Client: The target is the low molecular weight protein-tyrosine-phosphatase YwlE, from Eubacteriales: MALKLLFVCTGNTCRSPMAERLARQILGKEVQVASAGIEAWEGEKASLQALEVLKEKKLDLSDHRARKISAELMSEADWIIPMTQAQEERLKYRFPEFASKIRCLGGWGERGRDIRDPWMGSVDEYRRTALEIEELLPSLKERLAEDIEK

The starting design is a 68-residue minibinder: VSKSKLDEIAKDIERRGEEFIELIKSGNLDMDAFDRFIDEIHALSDKYNDPELKLRLKVVIRSLDANQ

The predicted pose of the binder on its target:
């Protein structure tokens, strides 16, 4: 069975929907990907800038609808991957039962960094955000491959 | 509910959000109080179901996230 990854940001309209689609492309069939937001309003569409940036990469976000994080979603995931260390700490505080499977995207390599919120920013800011996510995904892929082999 | 009341609600939340930002910056954040504040914001958004109020409340939430 493929590993189930849950990408998490604040609203599930900007960062984590892009991370979800980019991870599906980059990590391939060995993973199942989903996303949610810590403070999401259910059913909201992805931002227009995120749609545009991912369309440039031949990825379609038009069917994305925001979901609020829940114990059910976290329980189903093998890994819960927030966009920032602060989000990781807050999730561990609120959901200590899932702490062992929460690790922010920048935590999978030695030189990772937090993914800043581009909300209300330009398409260029969203493009930079997508690039930063892409730069961190190879370390995640490598670490997941090591775990699968064990 | 009147536009004036919705504006007063938003202003109260915006002011309290700035106070939490200062607590974040100073390392004095009480996480339980913070979580209760966030829950209050969502409850107000659901209760009044007003697009302008919801946007102002979203700005507060995003500002808090950006300062963590």
């Amino acid at each position: 069975m493929a590993l189930k990854l849950l990408f998490v940001c604040t609203g599930n309209t900007c960062r984590s929907p892009m991370a979800e689609r980019l991870a599906r492309q980059i990590l391939g069939k060995e993973v199942q990907v989903a996303s949610a937001g810590i403070e999401a309003w259910e059913g909201e569409k992805a931002s227009l800038q995120a749609l545009e940036v991912l369309k440039e990469k031949k990825l379609d976000l038009s069917d994305h609808r925001a979901r609020k994080i829940s114990a059910e979603l976290m329980s189903e995931a093998d890994w819960i991957i927030p966009m920032t260390q602060a989000q990781e700490e807050r999730l561990k505080y609120r959901f200590p039962e899932f702490a062992s499977k929460i690790r922010c995207l920048g935590g999978w390599g030695e030189r990772g960094r937090d993914i800043r919120d581009p909300w209300m920013g330009s398409v260029d800011e969203y493009r930079r955000t997508a690039l930063e996510i892409e730069e961190l995904l190879p370390s995640l892929k490598e670490r997941l491959a090591e775990d699968i082999e064990k | 509910v009147s536009k004036s009341k919705l504006d007063e609600i938003a202003k109260d939340i915006e002011r309290r959000g700035e106070e939490f930002i200062e607590l974040i910056k100073s390392g004095n954040l009480d996480m339980d109080a913070f979580d209760r504040f966030i829950d209050e914001i969502h409850a107000l958004s659901d209760k009044y179901n007003d697009p302008e109020l919801k946007l102002r409340l979203k700005v507060v939430i995003r500002s808090l996230d950006a300062n963590q």

How does it sit on the target?

Consultant: The structures and changes in binding described here are all computed predictions, not measurements. The binder uses its second and third helices. On helix 2, M31, D32, F34 and D35 face a helical patch of the target made of R90, Y93 and R94. Further along, the binder's I38, H42 and S45 meet the target loop carrying E39 and W41.

On helix 3, K54 and K58 lie against the target's W41 and form salt bridges with its E44, while I61 touches its E39 and W41. The binder's L55, K58, V59 and R62 gather around the target's W119. R62 also pairs with the target's D117, and D65 with its R15.

Client: What happens with D32L and H42R together?

Consultant: The variant ranks about level with the start, which stays the best design so far. Leucine at 32 gives up the hydrogen bond to the target's Y93. Arginine at 42 adds a salt bridge to the target's E39 and hydrogen bonds to the backbone of its E39 and A40, but sits near its positive K68. The binder's S45 and K54 also lose contacts, so gains and losses may cancel.

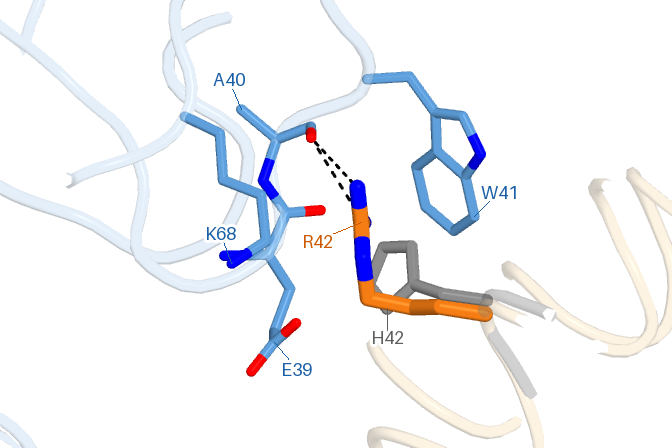
H42R, with the old side chain in gray, the new one in orange and the target's E39, A40, W41 and K68 in blue. Only one of the repeated predictions is pictured each time, with dashes for its possible hydrogen bonds; the discussion ignores those that don't recur across predictions.

Client: And K58R, on helix 3?

Consultant: Predicted affinity decreases, so lysine stays. Arginine keeps the same target partners, W41, W119 and E44, but the binder's S45 loses its hydrogen bond to W41, and K54 lets go of W41 and E44. The broader side chain may disturb its neighbours, though the previous variant has those same losses without falling behind.

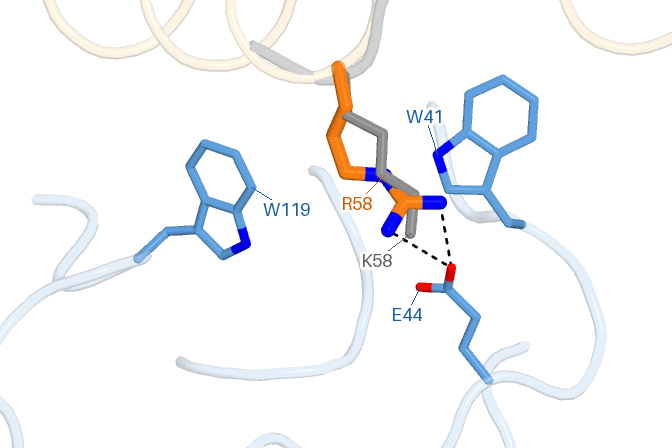
K58R beside the target's W41, E44 and W119.

Client: How about I38D with D65G?

Consultant: The ranking is essentially unchanged, and neither is kept. Aspartate at binder position 38 gains a salt bridge to the target's R90, at the price of a negative charge beside its E39. Glycine at 65 loses the bonds to the target's T10 and R15, but removes a like charge near its D117. Each looks like a trade.

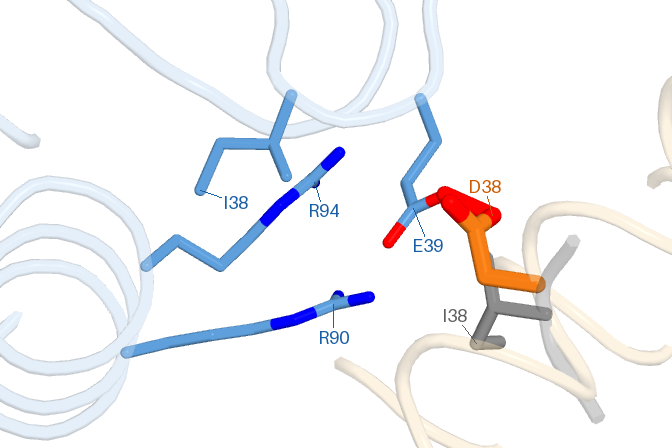
The binder's I38D among the target's I38, E39, R90 and R94.

Client: What does R62H do?

Consultant: It comes out ahead in the prediction and becomes the best design so far. Arginine here has a salt bridge to the target's D117 and a hydrogen bond to its T13, but brings positive charge close to its R15. Histidine, shorter and mostly neutral, hydrogen bonds to D117 and still rests against the target's W119. Relief from that repulsion plausibly outweighs the lost bonds.

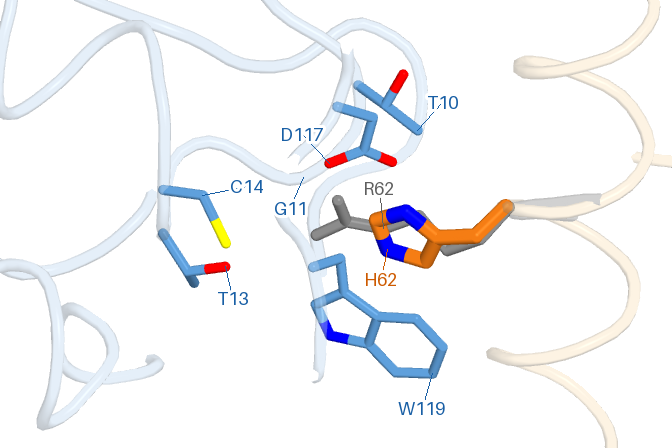
R62H with the target's T10, G11, T13, C14, D117 and W119.

Client: With H62 in place, what about F34V?

Consultant: It makes no clear difference to the ranking, and phenylalanine stays. Valine no longer reaches the target's R90, and the binder's M31 loses touch with that arginine too. This suggests that neither contact contributes much.

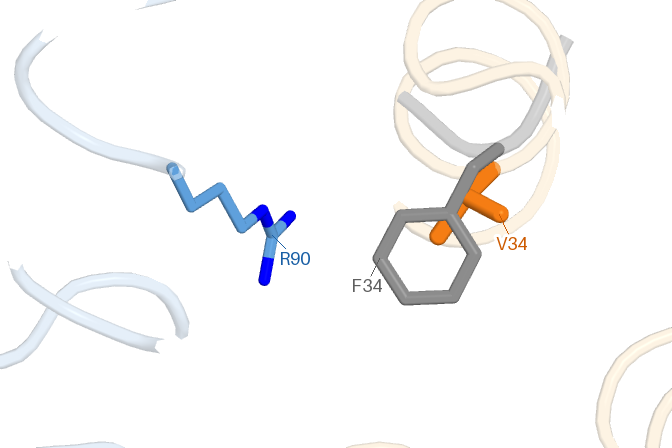
F34V next to the target's R90.

Client: And M31Q with H42L, both on helix 2?

Consultant: This pair ranks lower and is dropped. Glutamine at 31 keeps methionine's contact with the target's Y93 but not with its R90. Leucine at 42 still lies against the target's E39 and W41, but cannot make the hydrogen bond to the E39 backbone that histidine makes in the best design so far. Since F34V loses the M31 contact with no evident cost, position 42 is the likelier cause, though it isn't isolated.

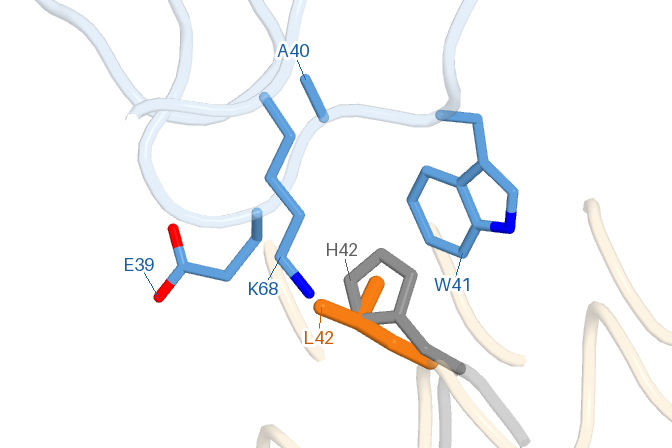
H42L beside the target's E39, A40, W41 and K68.

Client: What about K11E and D65S?

Consultant: Predicted affinity holds about steady, so neither is carried forward. Binder position 11, on helix 1, has no lasting target contact either way. Serine at 65 keeps the hydrogen bond to the target's T10 and loses the links to its Q87 and R15. Removing the negative charge near the target's D117 may compensate.

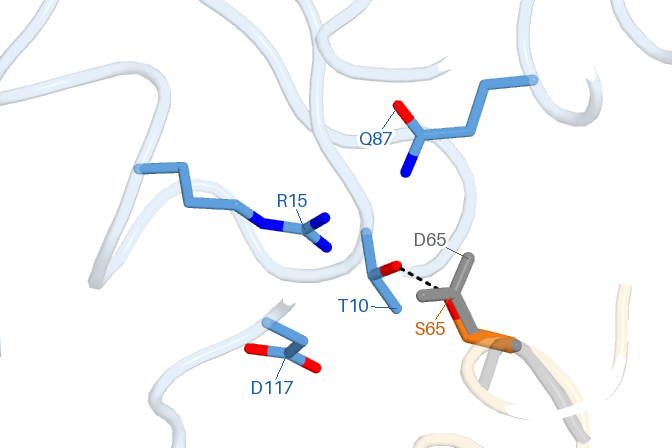
D65S among the target's T10, R15, Q87 and D117.

Client: How do F34L and D35Q fare together?

Consultant: They rank higher, and both join H62 in the best design so far. Leucine at 34 loses phenylalanine's contact with the target's R90. Glutamine at 35 replaces aspartate's salt bridges to the target's R90 and R94 with hydrogen bonds. Its longer, neutral side chain may meet those arginines at a better angle. The level result for F34V points toward position 35, but leucine could contribute too.

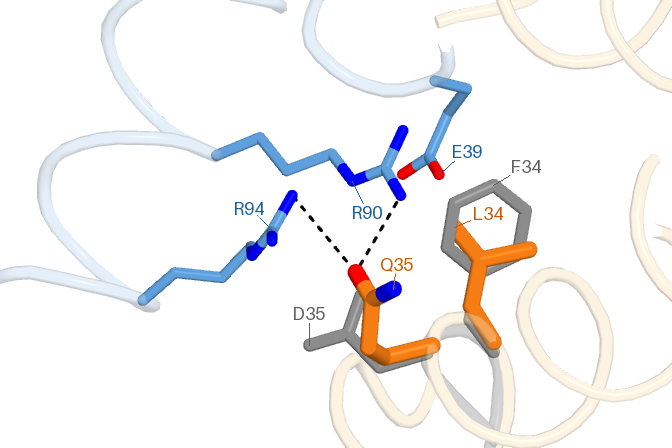
D35Q and F34L facing the target's E39, R90 and R94.

Client: And Q68E, at the binder's C-terminus?

Consultant: It is expected neither to help nor to hurt, and is left out. Glutamine only grazes the target's A86 and R90, whereas glutamate forms a salt bridge with R90, and the binder's M31 loses its contact there. A charge pair at a presumably mobile chain end may be worth little.

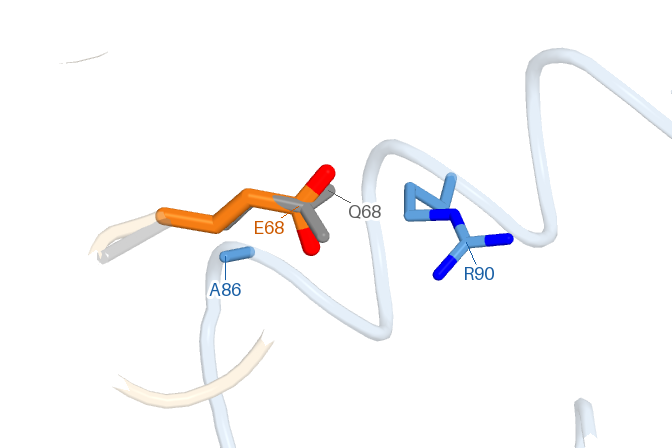
Q68E near the target's A86 and R90.

Client: What comes of L55F with D65H?

Consultant: Predicted affinity decreases sharply, and both are discarded. Phenylalanine at 55 stays against the target's W119 and also reaches its M120. Histidine at 65 loses aspartate's bonds to the target's T10, Q87 and R15, instead leaning on the target's T10, I38 and E39 and hydrogen bonding to its R90. The binder's I61 also comes away from the target's W41. As glycine and serine appear tolerated at 65, bulk may be the trouble, although L55F could share the blame.

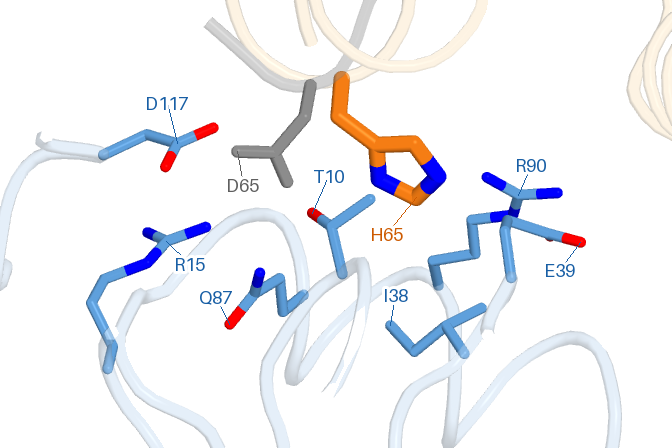
D65H with the target's T10, R15, I38, E39, Q87, R90 and D117.

Client: What about K58I and H62N?

Consultant: That variant comes out far behind in the prediction and is not kept. Its placement on the target is too uncertain to describe new contacts. Before the mutations, K58 spans the target's W41 and W119 and pairs with its E44, while H62 touches its T10 and W119 and bonds to its D117. Isoleucine lacks the charge and asparagine the ring, so either mutation, or both, could be responsible.

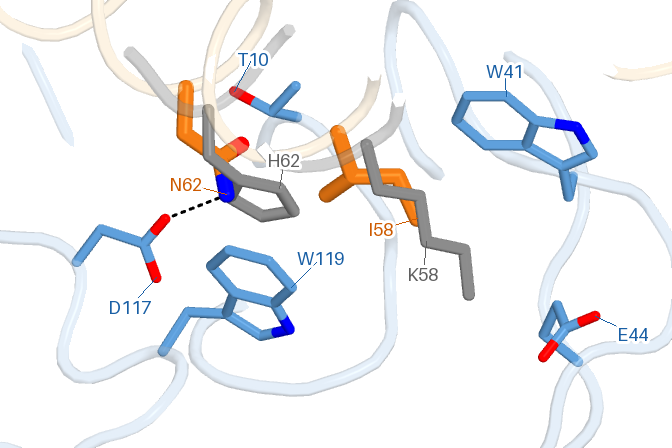
K58I and H62N with the target's T10, W41, E44, D117 and W119.

Client: And V59L with D65P?

Consultant: These rank much lower, so the best design so far stands. Leucine at 59 touches the target's W119 just as valine does. Proline at 65 loses all of aspartate's bonds and merely brushes the target's A86. Other binder contacts shift: N67 meets the target's T10, H42 gains a hydrogen bond to its E39, and Q35 loses one to its R94. Proline cannot donate a backbone hydrogen bond and may distort the end of helix 3, though its effect isn't separated from that of V59L.

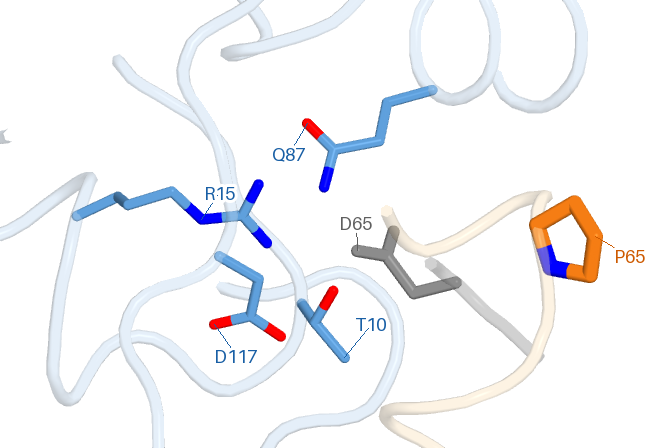
D65P among the target's T10, R15, Q87 and D117.

Client: What does E52A do?

Consultant: The prediction is roughly a tie, and glutamate stays. This helix 3 position makes no persistent target contact with either side chain. The binder's M31 slips off the target's R90, again with no apparent cost.

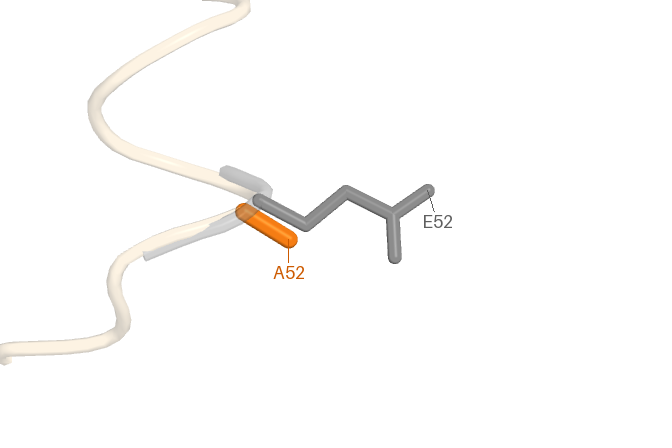
E52A on the binder, with no target residue close enough to be drawn.

Client: How about the binder's I38H?

Consultant: This mutation is expected to help, and it enters the best design so far. Isoleucine touches only the target's E39, while histidine lies against both its E39 and R90. The binder's H42, one helical turn away, also gains a hydrogen bond to E39. A polar ring may suit this charged spot better than a hydrocarbon, without the repulsion that aspartate brings.

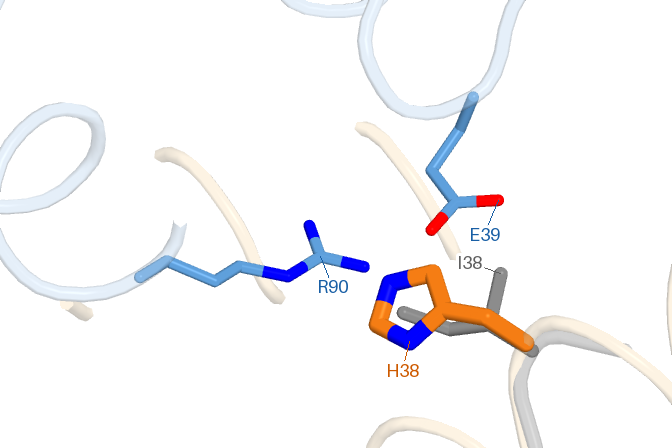
The binder's I38H with the target's E39 and R90.

Client: And K54A with H62Y?

Consultant: Together they are expected to hurt, so neither is taken up. Alanine at 54 gives up lysine's contact with the target's W41 and its salt bridge to the target's E44. Tyrosine at 62 rests against the target's T10, D117 and W119, but lacks histidine's hydrogen bond to D117. Either loss could account for the drop.

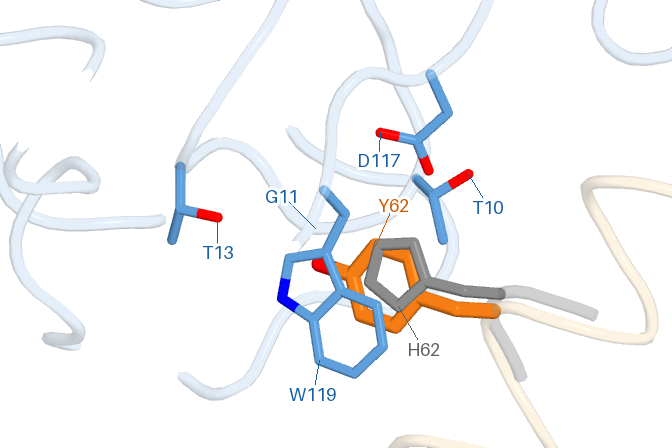
H62Y beside the target's T10, G11, T13, D117 and W119.

Client: What about L34F and I61V?

Consultant: Predicted affinity increases, and both are kept. Phenylalanine returns to 34 and regains its contact with the target's R90. Valine at 61 touches the target's E39 and W41, as isoleucine does. Elsewhere, the binder's Q35 gains a hydrogen bond to E39, its I41 settles against W41, and its Q68 meets the target's A86. The smaller valine may let the helices seat more closely, but the credit can't be divided.

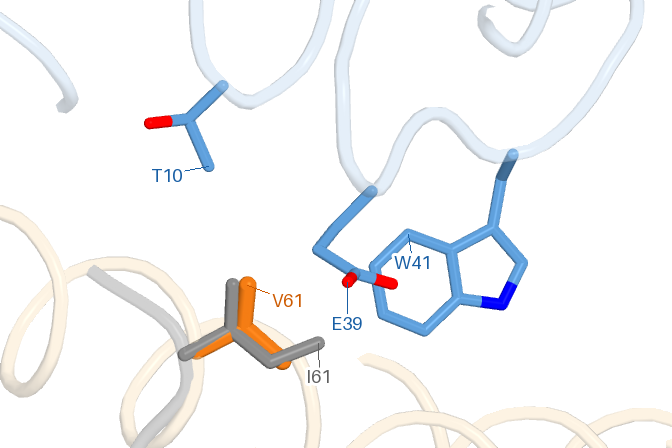
I61V near the target's T10, E39 and W41.

Client: Which design is the best overall?

Consultant: That one, which ranks far higher than the start and has a confidently predicted interface. It carries D35Q, I38H, I61V and R62H, with F34 restored: VSKSKLDEIAKDIERRGEEFIELIKSGNLDMDAFQRFHDEIHALSDKYNDPELKLRLKVVVHSLDANQ

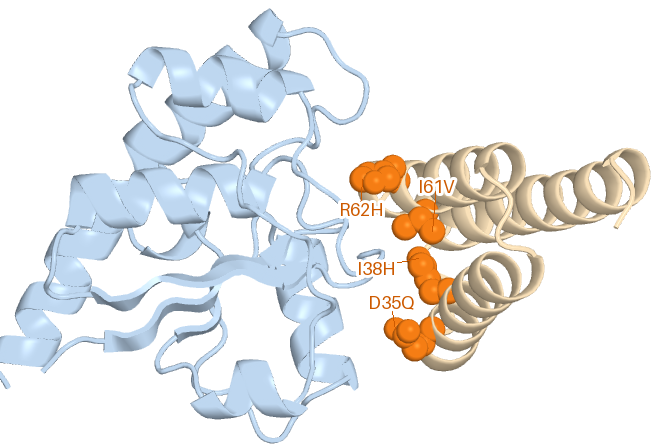
The whole final complex, with the target in pale blue, the binder in pale orange and the side chains that differ from the start as orange spheres.

Client: So what does this target want from a binder?

Consultant: The predictions favor covering its two tryptophans, W41 and W119, and meeting the nearby charges with mostly neutral, polar side chains. The binder's I41, H42, S45, K54 and V61 surround W41, while L55, V59 and H62 cover W119. Lysine at 58 spans both, pairs with the target's E44 and is preferred to arginine.

The clearest preferences, each from a single mutation, are for histidine at binder position 62, bonding to the target's D117, and at 38, beside its E39. Paired mutations give more tentative support to glutamine at 35, a hydrogen bond donor at 42 and valine at 61. Binder positions 11, 34, 52 and 68 appear tolerant of the changes tried, and an added salt bridge is no assurance of higher predicted affinity.

The predictions argue against arginine at 62, close to the target's R15. With less certainty about the individual mutations, they also argue against removing the lysines at 54 and 58, putting leucine at 42, or placing a bulky ring or proline at 65.